We started from a minibinder of 65 residues, set against a DUF3558 domain-containing protein from Streptomyces.

Target sequence: MTGCSGAAGSSRTGEIPVRDVKAARSDARELSSQLLDLLGLHGKVTENGPGVGVCEGRDSSKYFTIHHPWSVYKVPVPEMKQAMKGLKEQLPEHGWKLVGYGPDKSRSKSLTLRADSTAKQFSVTVKLWEESPSMLHATLGSTCFRAPEGQDVTGEY

Starting design: MTEKEILKIIKKLEKMTAKEAYFTYVDKNKKIKDPKLKNLYFRLYMELVEKKFKKDDDFDFFFFQ

The two are predicted to dock like this:
Amino acid sequence: MTGCSGAAGSSRTGEIPVRDVKAARSDARELSSQLLDLLGLHGKVTENGPGVGVCEGRDSSKYFTIHHPWSVYKVPVPEMKQAMKGLKEQLPEHGWKLVGYGPDKSRSKSLTLRADSTAKQFSVTVKLWEESPSMLHATLGSTCFRAPEGQDVTGEY
Amino acid sequence: MTEKEILKIIKKLEKMTAKEAYFTYVDKNKKIKDPKLKNLYFRLYMELVEKKFKKDDDFDFFFFQ
């Protein structure tokens, strides 16, 4: 079978795509960098990279997810609100499908953006926490992937 | 850093608010150089988020679609 496009990953059929762990982590870094660039904020950014998680109910030595929680902080709240509005407007042009935008159900009614990248098999939630210390928090997460035969997912980071 | 030290950090995070735990997690994560220990720390933090912080009304970590 010759190579297929990234869309051939078969999320639509319930089959779990095979992905090199380092490549999936690289996708997460690239998507997060794209999101940060689109936000255009000039604050501090948390420096943690994407982590490798598990797939519920599957062998954790073979099946994995990618997660990347990160934040921008030390930015005035009005600038963060404007950045979220800009992100909402720009995401469709950059391969994202907007899934939701508005206050969440918390006591704070935090402004929350949700979007999916079907082509990359990632989703993102961006949430504005206005209480001190305020921050714009992004949580990027993938669907389940399976590592190629012989790859040890527990040693990746 | 050692696995025992990571477990001690996780125990301290359990006693913090979700936001305090998050910033502490980020700060300590960047100081871990061994990829295997860094991933262990990540997985333990994710378990803590799922068990305790996910239910915090003002802090929502949804890592699944």

All structures and binding effects described here were computed, and none was measured.

The binder laid its second and third helices across the target's strands. From helix 2, K19 hydrogen-bonded to the backbone of target E131 and P133, Y22 hydrogen-bonded to target S71 and H137, and F23 rested on target Y73 and M135. From helix 3, F42 covered target G51, V52 and H67, while N39 and R43 hydrogen-bonded to the backbone of that same V52. The binder's phenylalanine-rich tail reached target K127, W129 and T139. This design was our first baseline.

## Variant 1

The Y22F, N29F, P35A, K38Y variant was predicted to lose affinity for the target. Without its hydroxyl, binder residue 22 gave up its hydrogen bonds and settled against target T46, P69, W70 and H137. Binder residue 29 traded a hydrogen bond to target Y157 for packing against N48, while the binder's A35 and Y38 both lay against Y157. The lost polar contacts may have mattered, but no single mutation could be blamed. The baseline stayed.

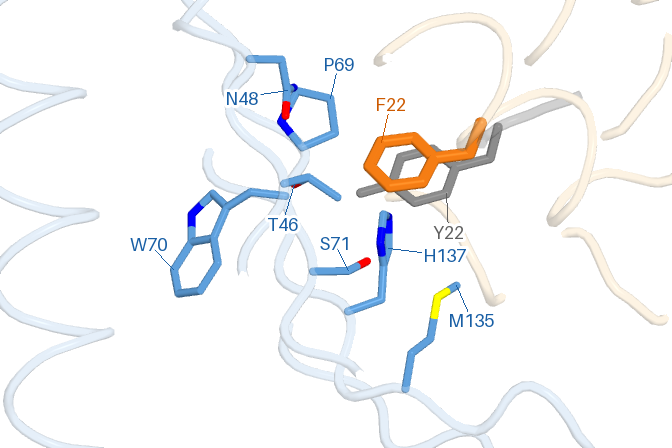
Binder Y22F, with the old side chain in gray, the new one in orange, and target residues including T46, P69, W70, S71 and H137 in blue. Dashes in these pictures mark polar contacts in a single prediction; some don't hold up in repeat predictions, and the text doesn't count them.

## Variant 2

As a result of Y22T, F23Y and F59V, predicted affinity fell sharply. Threonine is much shorter than tyrosine, and binder T22 no longer reached target S71. Binder Y23 moved from target Y73 toward P133, and binder V59 left target W129 for K105. The whole binder sat differently, perhaps because two aromatic rings that had positioned it were gone.

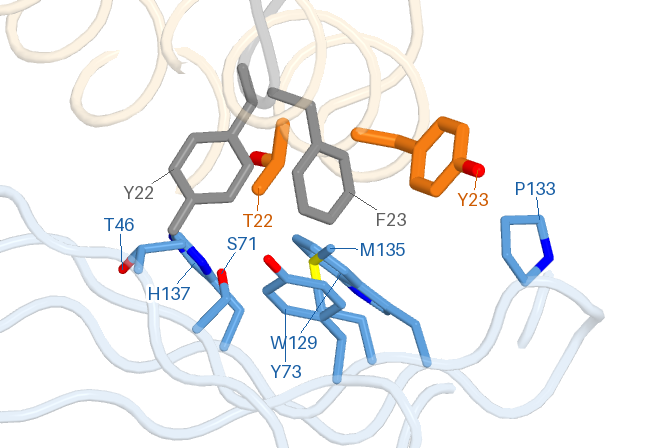
Binder Y22T and F23Y, with target S71, Y73, W129, P133, M135 and H137.

## Variant 3

With V26I, N29V and R43H, the modelled complex seemed far more loosely bound. Binder I26 still met target T46, but V29 could not keep the hydrogen bond to target Y157. The shorter histidine at binder position 43 bonded to the backbone of target G51 instead of V52. The binder shifted, and its K19, Y22 and F42 each lost a contact, which suggested a disturbance across both helices.

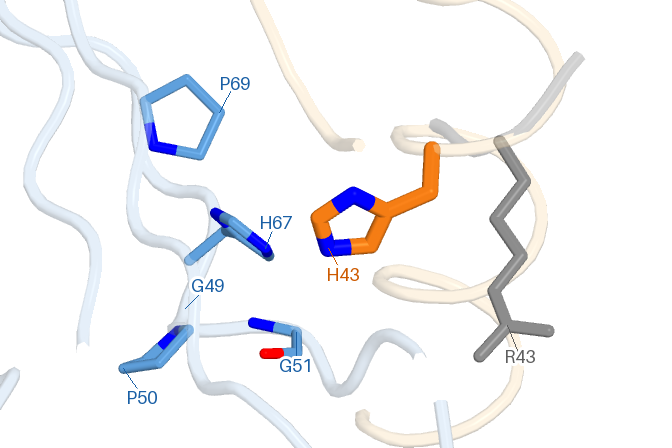
Binder R43H near target P50, G51 and H67, with the old binder laid onto the new pose.

## Variant 4

The V26I, F42M variant was expected to lose a great deal of affinity. Binder I26 kept target T46 and added N48, whereas binder M42 kept target G51 and V52 but lost H67. A plausible reading is that a flat ring covers this stretch of strands better than a flexible methionine, although the isoleucine may also have contributed.

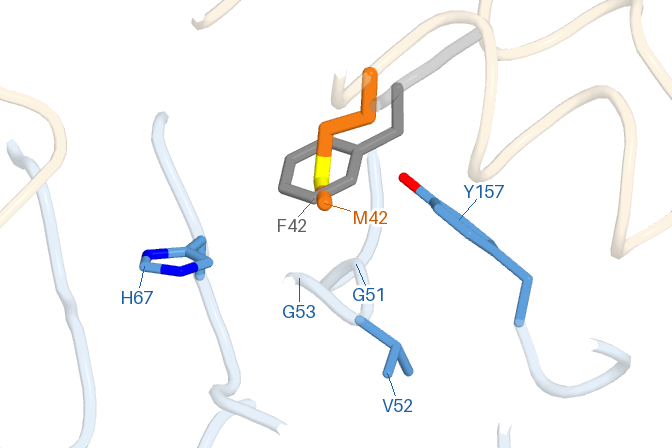
Binder F42M, with target G51, V52, G53, H67 and Y157.

## Variant 5

As a result of K19F, F42T, F61Y and Q65E, much of the computed affinity was lost. Binder F19 still lay on target P133 and M135, but had no amine to offer that loop's backbone. The small T42 touched target H67 and P69 and left G51 and V52 uncovered. Neither new tail residue found a lasting partner in the shifted pose, so the helix mutations seemed the likelier causes.

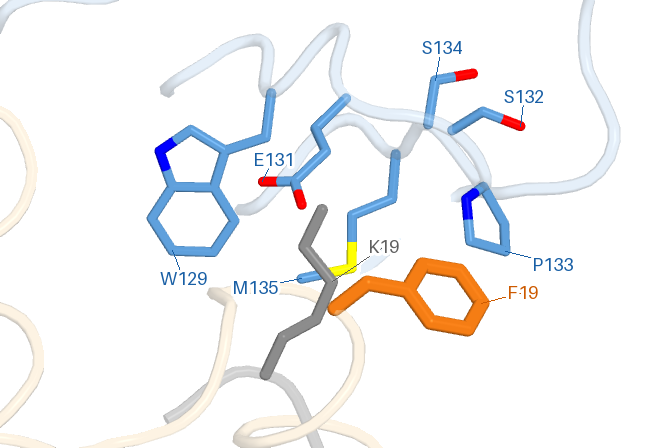
Binder K19F, with target W129, E131, P133 and M135.

## Variant 6

With K19E, Y22L, D57E and D58N, the complex seemed much looser in the prediction. The binder could not be placed reliably, so only the old contacts offered clues. Glutamate cannot donate the hydrogen bonds that binder K19 had made, and leucine lacks both the ring and the hydroxyl of binder Y22. The two aspartates had only grazed the target around S106 and R107.

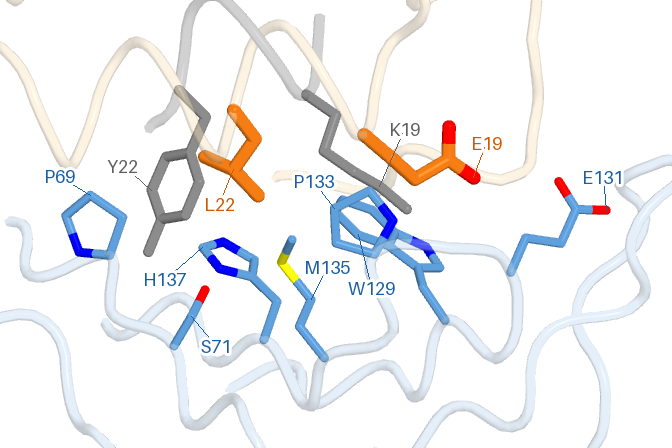
Binder Y22L and K19E, with target S71, E131, P133 and H137.

## Variant 7

The Y22E, F42I, R43S, D58W variant was predicted to bind far more weakly. Again, no trustworthy arrangement emerged. The mutations stripped an aromatic ring from each contacting helix, put a charge where binder Y22 had lain against target M135 and H137, and removed the arginine that reached target V52. Any of these could have been costly.

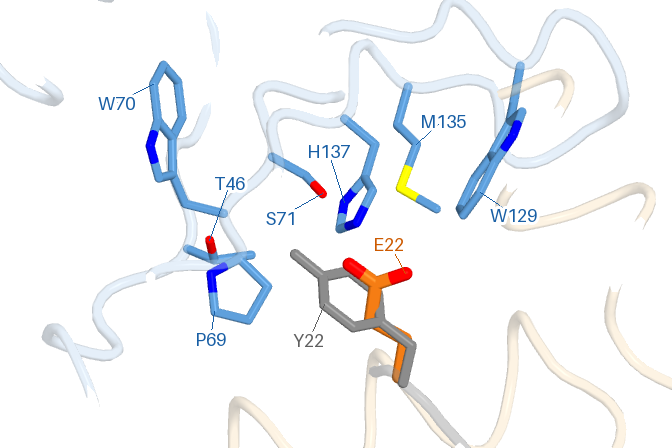
Binder Y22E near target S71, M135 and H137, with the variant laid onto the earlier design's pose.

## Variant 8

As a result of F23M, K38H and F62W, predicted affinity dropped. Binder M23 held on to target M135 but lost Y73, possibly because methionine replaces a contact between two rings poorly. Binder H38 lay against target Y157 as the lysine had. At binder position 62, where phenylalanine had brushed target R114 and T139, the larger tryptophan found no stable contact.

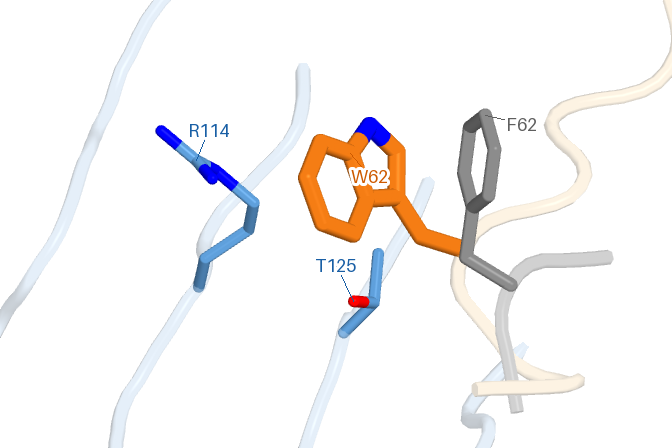
Binder F62W, with target R114 and T125.

## Variant 9

With R43E and D58N, the modelled complex seemed far less tightly bound, and its geometry was uncertain. Binder R43 had hydrogen-bonded to the backbone of target V52, while binder D58 had hardly engaged the target. That pointed toward the charge reversal, since glutamate is shorter than arginine and cannot donate to a backbone carbonyl. Neither mutation was tried alone, however.

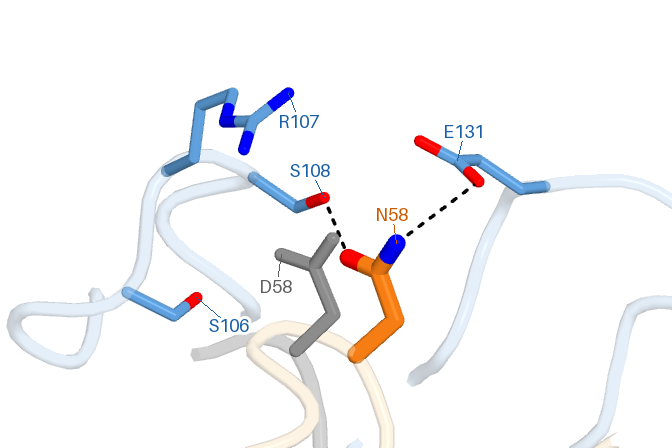
Binder D58N, with target S106, R107, S108 and E131.

## Variant 10

The K19W, V26L, K36Q, F61M variant was computed to lose affinity. Binder W19 lay on target W129 and M135 without the lysine's hydrogen bonds, and as the pose shifted, binder Y22 lost part of its hold. There were gains too: binder L26 added target N48, and binder Q36 made a backbone hydrogen bond with target Y157, though M61 in the tail stayed marginal. Apparently these did not cover the losses.

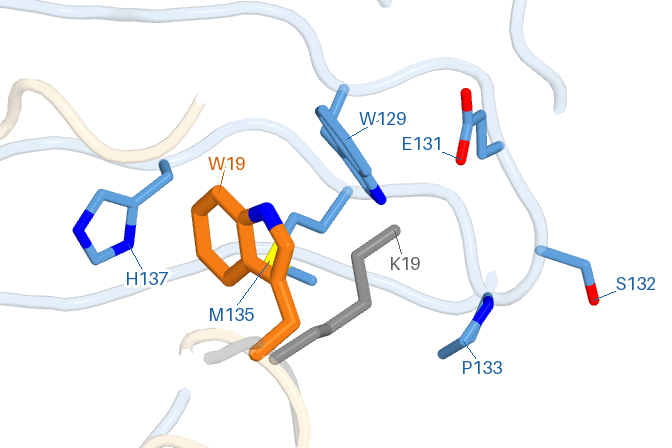
Binder K19W, with target W129, E131, P133 and M135.

## Variant 11

As a result of Y25H, K38L and D57N, affinity was predicted to decline. Binder positions 25 and 57 only skimmed the target before and after, and L38 kept the contact with target Y157. These local contacts did not explain the result. Elsewhere, binder R43 lost its hydrogen bond to target V52, which may have played a part.

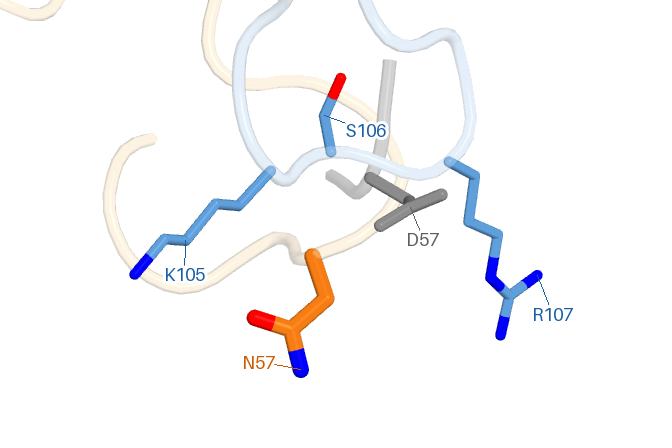
Binder D57N, with target K105, S106 and R107.

## Variant 12

With N39K and F63N, the predicted complex seemed more loosely bound. The longer K39 left target V52 for the backbone of V153, T154 and E156, and binder N63 lost the ring's packing against target P69 and T139. The binder shifted, costing its K19, F23 and V26 contacts. New hydrogen bonds on one side thus seemed to come at the expense of packing on the other. The starting design was still the baseline.

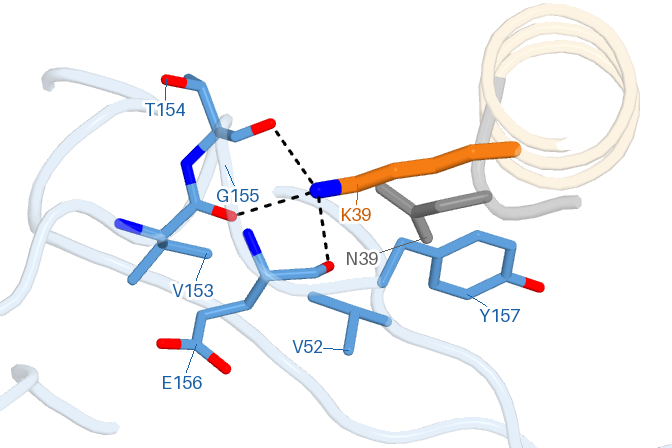
Binder N39K, with target V52, V153, T154, E156 and Y157.

## Variant 13

The Y22F, D58G variant was predicted to gain affinity, and it became the baseline. Binder F22 exchanged the tyrosine's hydrogen bonds for packing against target T46, P69 and W70, and stayed against H137. Binder G58 touched the target only lightly, but may have let the tail turn more freely. Elsewhere, binder F23 added target T46, and binder K36 formed a salt bridge with target D152.

Y22F had made the same contacts in variant 1, with the opposite outcome, so the accompanying mutations evidently mattered.

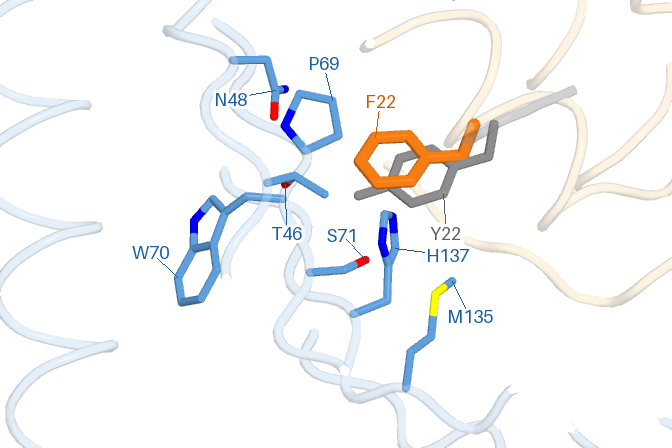
Binder Y22F, with target T46, P69, W70, S71 and H137.

## Variant 14

As a result of F22M, F23V, P35S and F62D, computed affinity fell far below that of the new baseline. No dependable pose was found. The binder's F22 and F23 had together covered target T46, P69, W70, Y73, M135 and H137, whereas its P35 and F62 had contributed little contact. Losing the neighboring rings was therefore the likelier explanation.

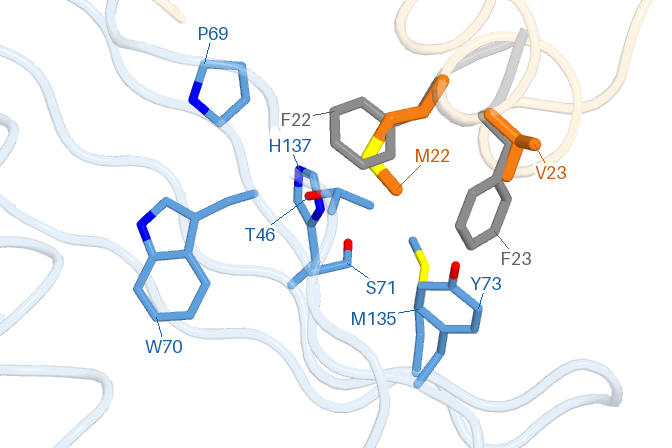
Binder F22M and F23V near target P69, W70, Y73 and M135, with the variant laid onto the earlier design's pose.

## Variant 15

With K19R, F22L, F42M and D60E, the modelled complex seemed much more loosely bound, and the new contacts could not be read with confidence. Each mutation preserved charge or hydrophobic character. Yet the binder lost two rings, and it changed the reach of the side chains that had bonded to target E131, P133 and K127. Shape appeared to matter here as well as chemical class.

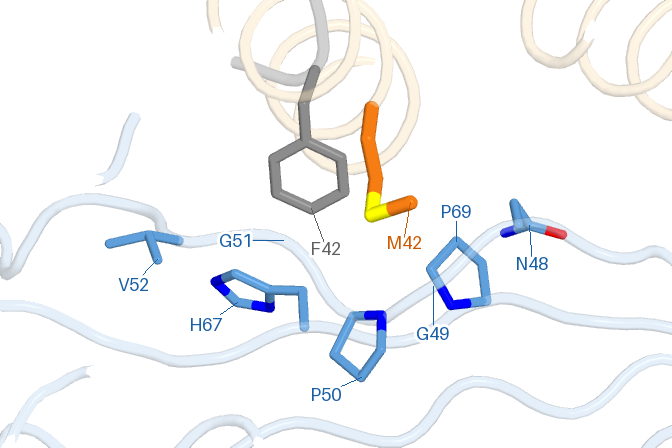
Binder F42M, with target G51, V52, H67 and P69.

## Variant 16

The N39S, R43A, F59Y, F63L variant was expected to lose affinity. Binder S39 lost the hydrogen bond to target V52, A43 lost the packing against target V54, and the salt bridge from binder K36 disappeared. In the tail, Y59 added a hydrogen bond to target H137, and L63 remained peripheral. The weaker hold of helix 3 probably outweighed that addition.

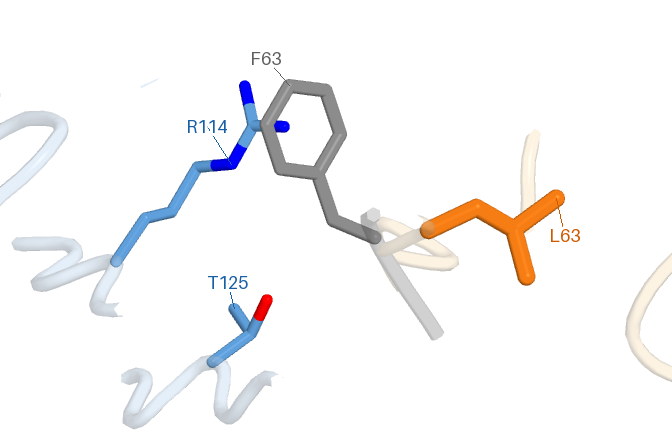
Binder F63L, with target R114 and T125.

## Variant 17

As a result of K19F, K36T, D60L and F64N, predicted affinity dropped steeply. Binder F19 lay against target Y73, P133 and M135 but again made no hydrogen bonds. The binder's T36 and L60 lost the salt bridges to target D152 and K127, and its N64 let go of target F122 and T143. The binder adopted a different pose, perhaps because so many separate attachments went at once.

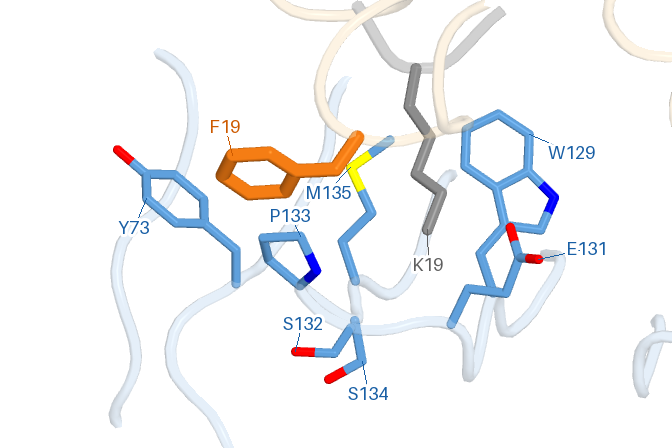
Binder K19F, with target Y73, W129, E131, P133 and M135.

## Variant 18

With A18S, N29L, F59E and F63S, the modelled complex seemed more tightly bound, and all four mutations entered the baseline. Binder S18 gained a contact with target W129, and L29 rested on target Y157, a ring well suited to a hydrophobic neighbor. Binder E59 left target W129 and H137 to form a salt bridge with K127. Binder S63 had no lasting contact, but the ring it replaced had done little in the previous baseline. The pose also shifted, and the credit could not be divided.

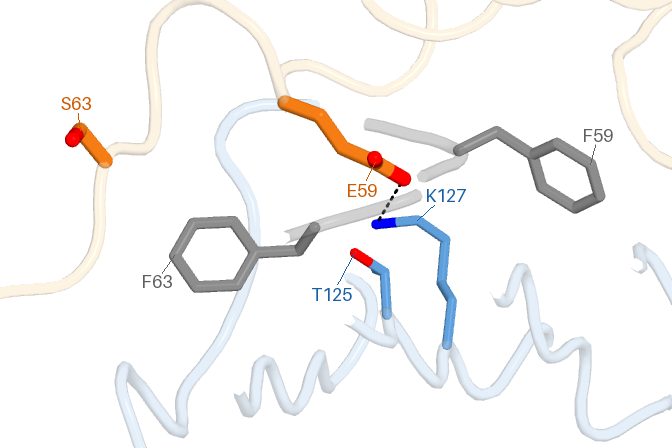
Binder F59E and F63S with target T125 and K127, the old binder laid onto the new pose.

## Variant 19

The N39A, D57T, F61L variant was predicted to gain affinity, and it was carried forward. Binder A39 gave up hydrogen bonds to the backbone of target V52 and E156 but stayed against G155 and Y157. Binder R43 took over both backbone partners, possibly because alanine left it room. Binder T57 met target D104, and L61 moved from target K105 to T139, its backbone bonding to target R114 and T125. In the shifted pose, binder E59 lost its salt bridge with target K127.

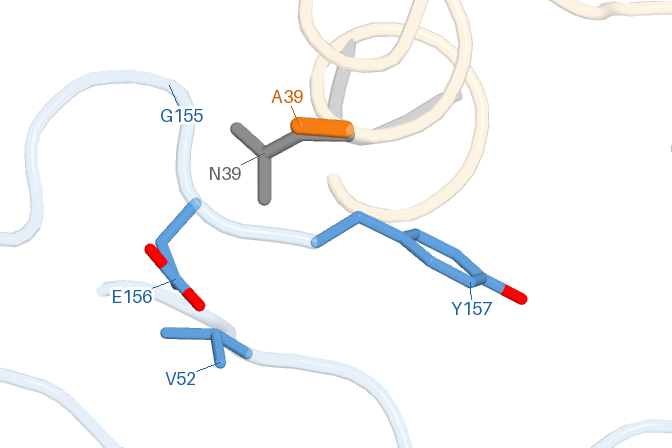
Binder N39A, with target V52, G155, E156 and Y157.

## The resulting design

The best design overall was variant 19: MTEKEILKIIKKLEKMTSKEAFFTYVDKLKKIKDPKLKALYFRLYMELVEKKFKKDTGEDLFSFQ

It carried A18S, Y22F, N29L, N39A, D57T, D58G, F59E, F61L and F63S, and was predicted to bind far better than the start, with a confidently modelled interface. Its tail now lay along the target's strands: binder E59 paired with target R114, S63 hydrogen-bonded to target D116 and S123, and F62 and F64 covered the target from T139 to T143.

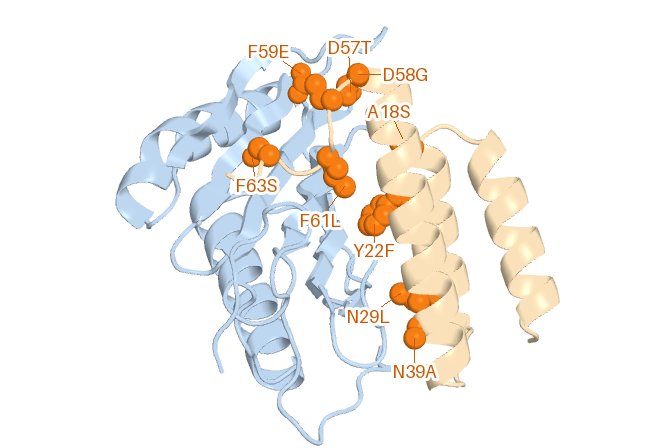
The whole final complex, with the target in pale blue, the binder in pale orange, and side chains that differ from the start as orange spheres.

So what did this target want from a binder? Mutations always came in groups, so these preferences are inferences. The predictions favored phenylalanines at binder positions 22, 23 and 42, lying over target P69 and W70, Y73 and M135, and G51, V52 and H67, respectively. Tyrosine was workable at 22, but every variant with a nonaromatic residue at one of these positions fared worse. They also favored the binder's K19 and R43, long hydrogen-bond donors that reached the target's backbone. No variant replacing either one improved, even with arginine at 19.

Around that core, the predictions favored leucine at binder position 29 and a small alanine at 39, which joined K38 against target Y157. In the tail, they favored glycine at 58 and polar residues at 59, 60 and 63, interspersed with hydrophobic ones at 61, 62 and 64. They argued against acidic residues at binder positions 19, 22 and 43, and against gaining peripheral contacts at the cost of the central rings and their flanking hydrogen bonds.